Designing a minibinder for a Providencia AraC-family regulator

The binder covers a patch of strands and loops on an AraC-family transcriptional regulator from Providencia, where phenylalanine, valine and methionine side chains lie among polar ones. Structures and binding outcomes alike come from computer models, with nothing measured.

Target: MQDLKHHQLIWSGVVCLGSSTFEELKNSVISPDYVTLCIGRQGMAVFNINFKQYALRKDDLFVLYEDTFVMLQKRSRNFIVDYIHIDKAFATDIAFVLPSSLFAFFNFQPRLSMTSAQARLFSHWYALFRYYLQERTEHGKLQLRQHLQNFFLEIANQVDHSGAIFKEERSRKAKLCWQFWSLITQHCKQQRDVKFYAKQLAITPFYLSQIVKDFFNDPPKALIDRQVVLEIKAQLERGILSIQGIADELNFEDTSYLCRYFKRHTGMTLSEFRKRKRGT

Starting binder, 66 residues: MEEKVRQLIELLQGLDPEAAEAVRRILDRGDVKEAMAEYHKTFVNLQERGELSDEYIRRTQFIWYQ

Modelled complex:
Amino acid sequence: MQDLKHHQLIWSGVVCLGSSTFEELKNSVISPDYVTLCIGRQGMAVFNINFKQYALRKDDLFVLYEDTFVMLQKRSRNFIVDYIHIDKAFATDIAFVLPSSLFAFFNFQPRLSMTSAQARLFSHWYALFRYYLQERTEHGKLQLRQHLQNFFLEIANQVDHSGAIFKEERSRKAKLCWQFWSLITQHCKQQRDVKFYAKQLAITPFYLSQIVKDFFNDPPKALIDRQVVLEIKAQLERGILSIQGIADELNFEDTSYLCRYFKRHTGMTLSEFRKRKRGT
Amino acid sequence: MEEKVRQLIELLQGLDPEAAEAVRRILDRGDVKEAMAEYHKTFVNLQERGELSDEYIRRTQFIWYQ
């Protein structure tokens, strides 16, 4: 029987596993460079993972890619989780044959809730995984690789059958907001007109205004202008271009318009902003 | 990641300028991952105190997941 805290099984620095209460993650954010699998054994905890909250309860599985930002927000007194850490290079080698749907699913939602039957299957898999780590057989590394690949293929099957119901209208609206944001980053240097963006999205400016206001509580013009102001600030910080050069680079009619625009949206002049950055 | 951190700092500046400056100082040292971790910690702390609007949360998420 394995002790729950701090017990780890390590195989050549490639994989380790153990159990934890994750108390050490309170009040700190970690971003490991390894892949982590977590399965809830008892109790519950709430994590913030890449700016979203997720509960982990018994038989919930987290799949956390390398460079994920994680903070424990709260946990029940009886919370226990089993974990597996997988070295980045080994995880990449395993991932080469895995379906893209697996990665798409966990990119935005790290959690998969298992049924009791699925959890029992995982328990059998886990026991065999521990055996390969403990016995250090001649073929152990290949066995671990194939065992992990088979696990992720089974998770891919479950992801395909999870029946995650996206409300089509909300999903479409979210997609349009993603596309609008992306178009702003691509085009804000040359285009400040909402009509241009609405045309690129094949929707009316009125509809674009409605969905953007719902998502961001601002009109589309406000989002465009914020990005343009960020670009002006970036050019001022670089200090390479004259004010006329900045106006040309960002497609302003003249420097007077650029100056009025910047002051209207920031409350300060270009000169004031430039002096403050140099002095500080 | 650095560009995302810069956008997040500007968003935080409008809410908590002192916290935004703390994150900016870390970024200016070249510690991009540490700057993001500090922003994330600040985000969670503000969220727990009920100081983040739903639209602030959505903007942070859109910047991160883009």

Swaps always name binder residues. Each design is compared with the baseline, the best design so far.

1. Problem: M36, in binder helix 3, rests against target F51 and F69. What is the expected outcome of M36L? Solution: Binding is likely impaired, so the baseline stays. L36 reaches only F69, the binder shifts, and its M1 and K33 leave F69. Branched leucine probably cannot span both rings as flexible methionine does.

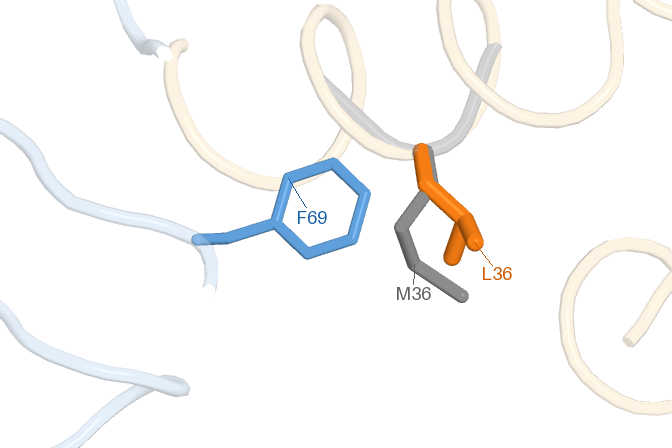
M36L beside target F69, with the old side chain gray, the new one orange and target residues blue. Dashes in these pictures mark polar contacts in a single prediction; the text counts only contacts that most of the models share.

2. Problem: In binder helix 4, R59 contacts target F216 and forms a salt bridge with D218, near the like-charged R226. T60 touches target F51. Do R59E and T60V weaken binding? Solution: Predicted binding is equivalent, and neither swap is kept. E59 has no lasting partner, while V60 still meets F51. Losing the salt bridge may be offset by escaping repulsion.

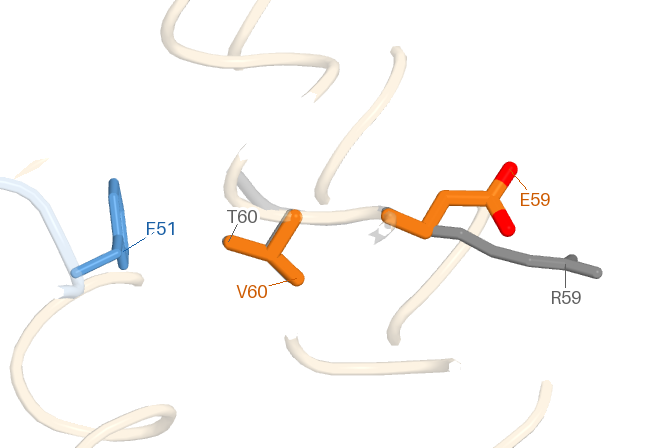
R59E and T60V, with target F51.

3. Problem: Binder K41 touches target V29 and hydrogen-bonds to the N27 backbone, while W64 lies against target N50, F51 and F69. Do K41M and W64Y make a better binder? Solution: No, the predictions are on par, and the baseline stands. M41 keeps only V29. Y64 retains tryptophan's partners and hydrogen-bonds to N50, so the changes may balance.

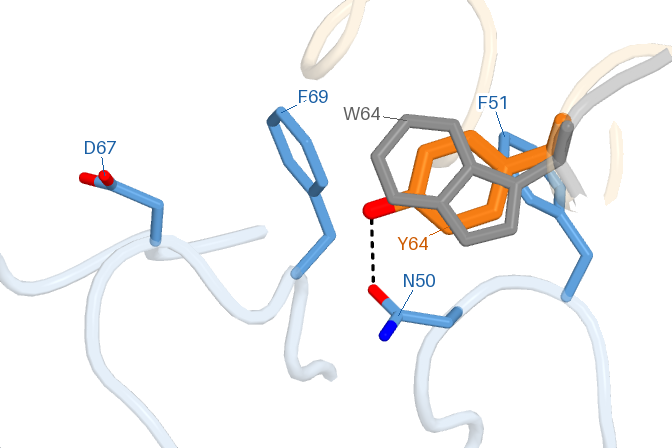
W64Y among target N50, F51, D67 and F69.

4. Problem: Binder H40, in helix 3, sits among target V29, N48, F51 and F69, hydrogen-bonding to N48 and the backbone of N50 and F51. Binder loop residue E51 has no regular partner. What follows from H40L with E51L? Solution: Predicted binding is enhanced, and both swaps enter the baseline. L40 keeps V29, F51 and F69 without the hydrogen bonds, and L51 meets target K233 and A234. The binder resettles, gaining contacts that include a salt bridge from its R49 to target E237. Leucine plausibly suits the greasy surroundings of position 40, though either swap could be responsible.

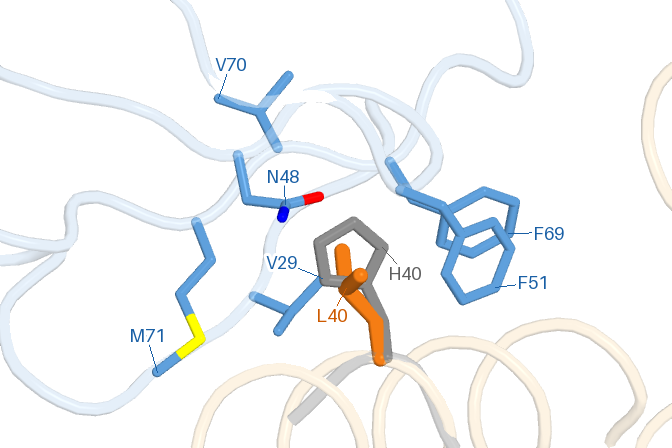
H40L among target V29, N48, F51, F69, V70 and M71.

5. Problem: Binder A37 faces target V29 and F69. Is A37K beneficial, detrimental or neutral? Solution: Neutral in the prediction, so it is dropped. K37 keeps both partners and adds target I30, while binder K33 loses its hydrogen bond to target S31. There seems to be room for a longer side chain, but little reward.

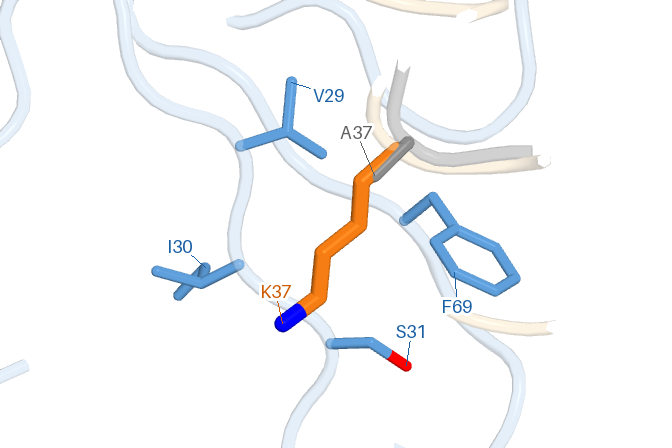
A37K with target V29, I30, S31 and F69.

6. Problem: Binder loop residue L52 only grazes target L230. Is L52Q predicted to be an improvement? Solution: No, it is roughly equal, and leucine stays. Q52 finds no consistent partner. The binder moves and trades contacts elsewhere, suggesting that this position contributes little.

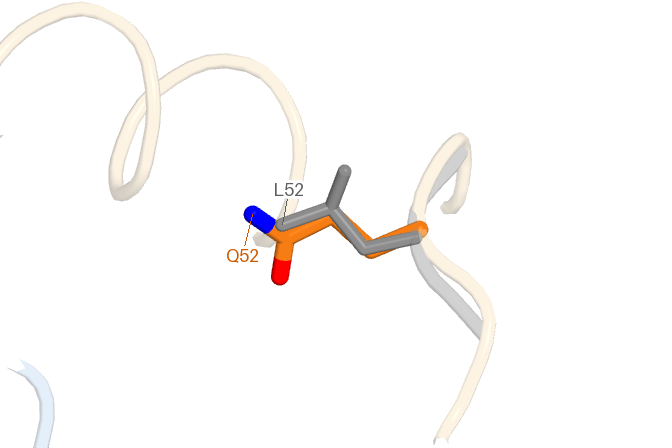
L52Q, with no target residue near enough to draw.

7. Problem: Binder L40 nestles against target V29, F51 and F69. How is L40Y expected to fare? Solution: Binding is likely to be greatly impaired, so leucine remains. Y40 adds contact with target N48, N50 and M71 and hydrogen-bonds along the backbone from N48 to F51. Yet the binder is displaced, and its L8 and L11 lose their contacts. The bulky polar ring probably fits only at a cost that its hydrogen bonds do not repay.

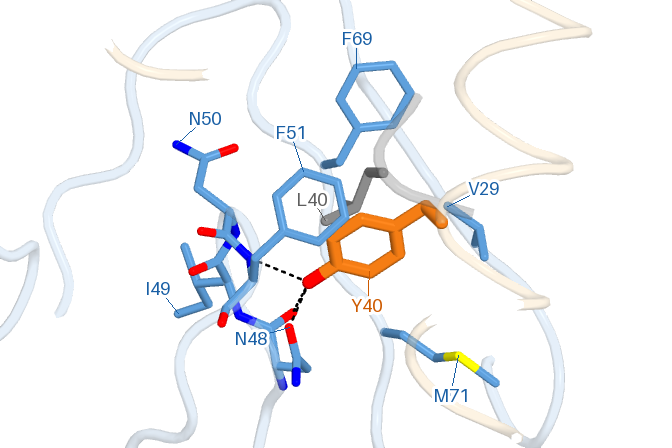
L40Y among target V29, N48, I49, N50, F51, F69 and M71.

8. Problem: In binder helix 3, F43 leans on target F51, and N45 makes no lasting contact. Do F43Y and N45Q give a weaker binder? Solution: A stronger one is predicted, and it becomes the baseline. Y43 still meets F51, Q45 remains unpartnered, and binder K33 loses its bonds to target S31 and D67. The contacts do not explain the gain, and neither swap can be credited alone.

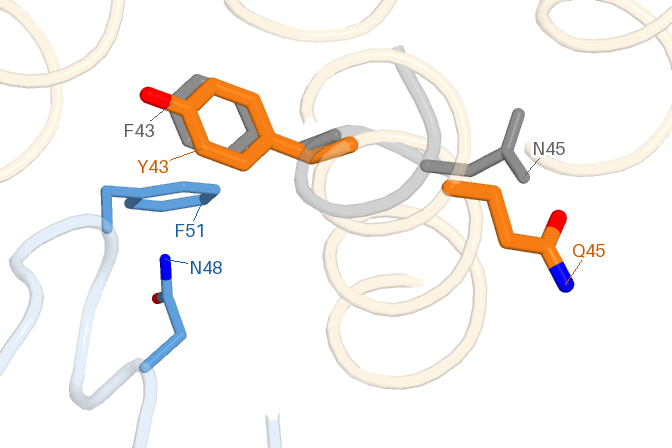
F43Y and N45Q, with target N48 and F51.

9. Problem: Binder V44 fits against target N48, M71 and Q73, and Q47 hydrogen-bonds to that same Q73. Is the design with V44I and Q47Y the better binder? Solution: No, it is predicted to be far poorer and is discarded. It cannot be placed reliably on the target, so its contacts are unknown. Crowding by the larger side chains is only a guess.

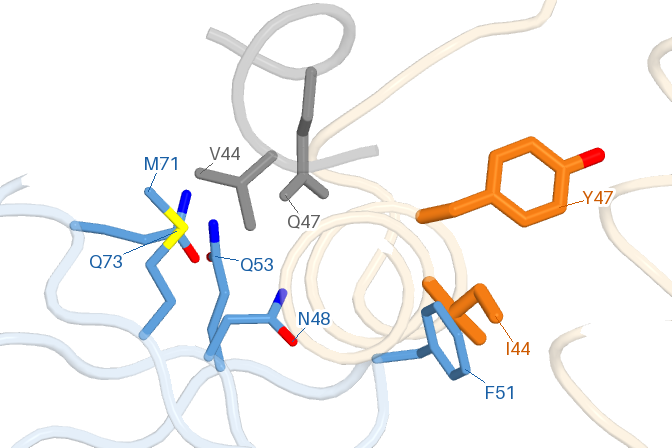
V44I and Q47Y laid onto the baseline's pose, near target N48, F51, Q53, M71 and Q73.

10. Problem: Binder V44 still touches target N48, M71 and Q73. What is the consequence of V44A? Solution: Predicted binding is sharply reduced, so valine stays. A44 keeps M71 and Q73 but falls short of N48, and binder K41 leaves M71. Removing valine's methyl groups probably leaves a gap against the target strands.

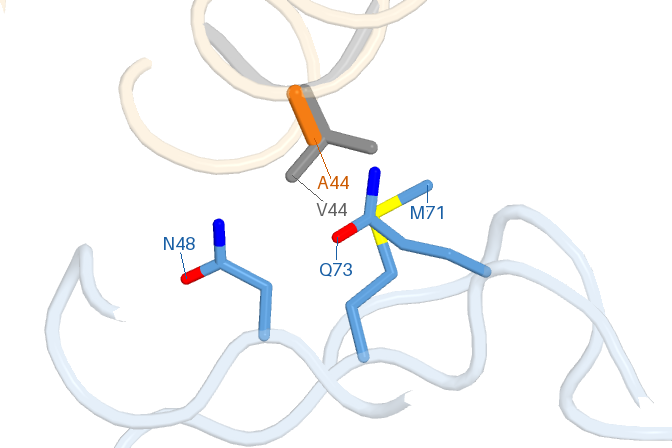
V44A with target N48, M71 and Q73.

11. Problem: Binder Y43 and T60 both contact target F51. Is Y43H with T60G beneficial, detrimental or neutral? Solution: Strongly detrimental in the prediction, and neither swap is retained. H43 still meets F51, but G60 hardly reaches it. A smaller, more polar ring and a missing side chain may leave F51 poorly covered, and glycine could also loosen helix 4.

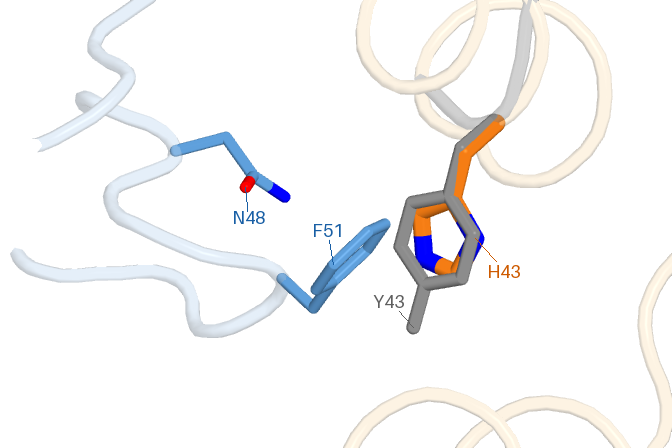
Y43H with target N48 and F51.

12. Problem: Binder K41 now lies along target M71, and Y43 against target F51. Are K41L and Y43R predicted to improve on the baseline? Solution: No, they are a large step backward and are set aside. No trustworthy binding arrangement emerges. Charged arginine may be a poor neighbour for F51, but that is speculation, and L41 could also be responsible.

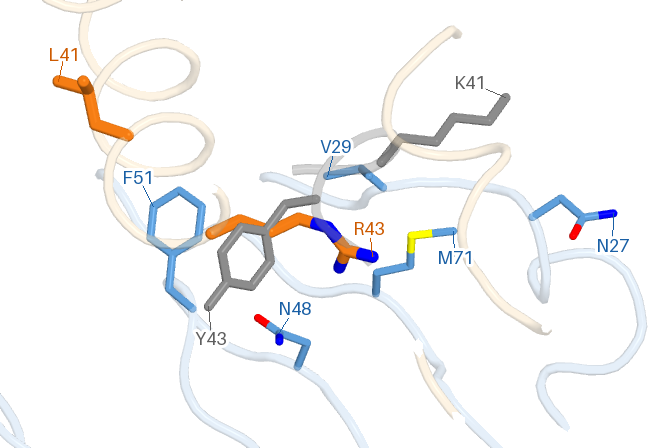
K41L and Y43R laid onto the baseline's pose, near target N27, V29, N48, F51 and M71.

13. Problem: Binder Y39, in helix 3, touches target F51, and K41 touches target M71. What is expected of Y39F with K41Y? Solution: Binding is likely impaired, leaving the baseline unchanged. F39 keeps F51, while Y41 keeps M71 and adds target N27. These contacts offer no clear reason for the loss.

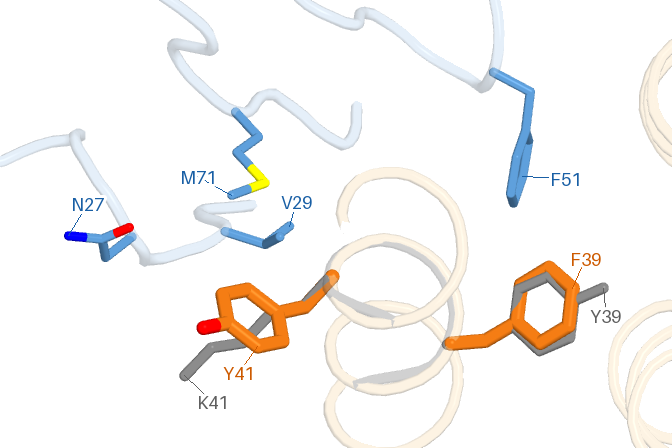
K41Y and Y39F, with target N27, V29, F51 and M71.

14. Problem: Binder W64, in helix 4, covers target N50, F51 and F69. Does W64F weaken binding? Solution: No, predicted binding is stronger, and F64 joins the baseline. It keeps the same partners, and a compact ring without a polar group may fit them more comfortably. Binder K33 regains its bonds to target S31 and D67, but it also does so in several poorer designs.

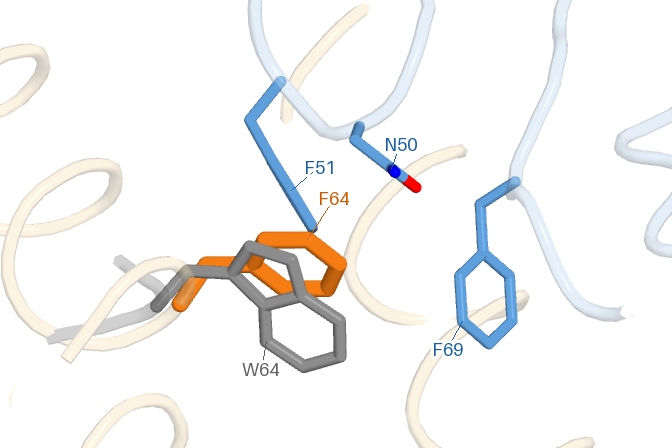
W64F with target N50, F51 and F69.

15. Problem: Binder Y39 and Y43 both rest on target F51. Do Y39F and Y43T make a better binder? Solution: No, a poorer one is predicted, so both tyrosines stay. F39 holds its contact, but T43 only brushes F51, and binder T60 loses it as the binder shifts. Threonine is probably too short, though Y39F may share the blame.

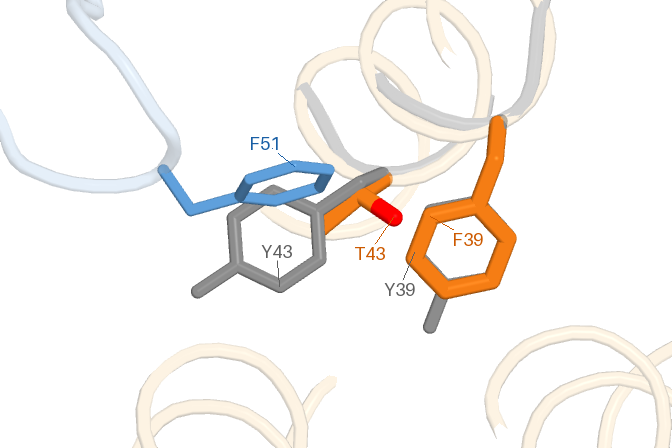
Y39F and Y43T, with target F51.

The best overall is design 14, carrying H40L, F43Y, N45Q, E51L and W64F. It is predicted to bind far better than the start, with a confidently modelled interface.

Final binder: MEEKVRQLIELLQGLDPEAAEAVRRILDRGDVKEAMAEYLKTYVQLQERGLLSDEYIRRTQFIFYQ

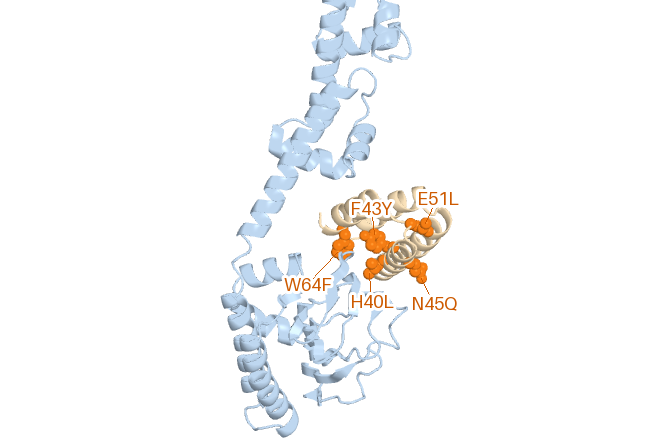
The final complex, with the target pale blue, the binder pale orange and side chains that differ from the start as orange spheres.

The predictions favor a binder that surrounds target F51 and F69 with well-fitted, largely nonpolar side chains. That means flexible methionine at binder position 36, leucine at 40 and phenylalanine at 64, with valine at 44 against target N48, M71 and Q73. Tyrosines at 39 and 43 and a small side chain at 60 complete the cover of F51, although these positions were only changed alongside others. At the rim, binder K33 pairs with target D67, and binder Q61 and Y65 hydrogen-bond to the target backbone.

Binder positions 37, 52 and 59 appear tolerant. The predictions argue against leucine at 36, tyrosine at 40 and alanine at 44, and less directly against nonaromatic or smaller residues at 43 and glycine at 60. On this surface they seem to reward a snug fit more than added hydrogen bonds.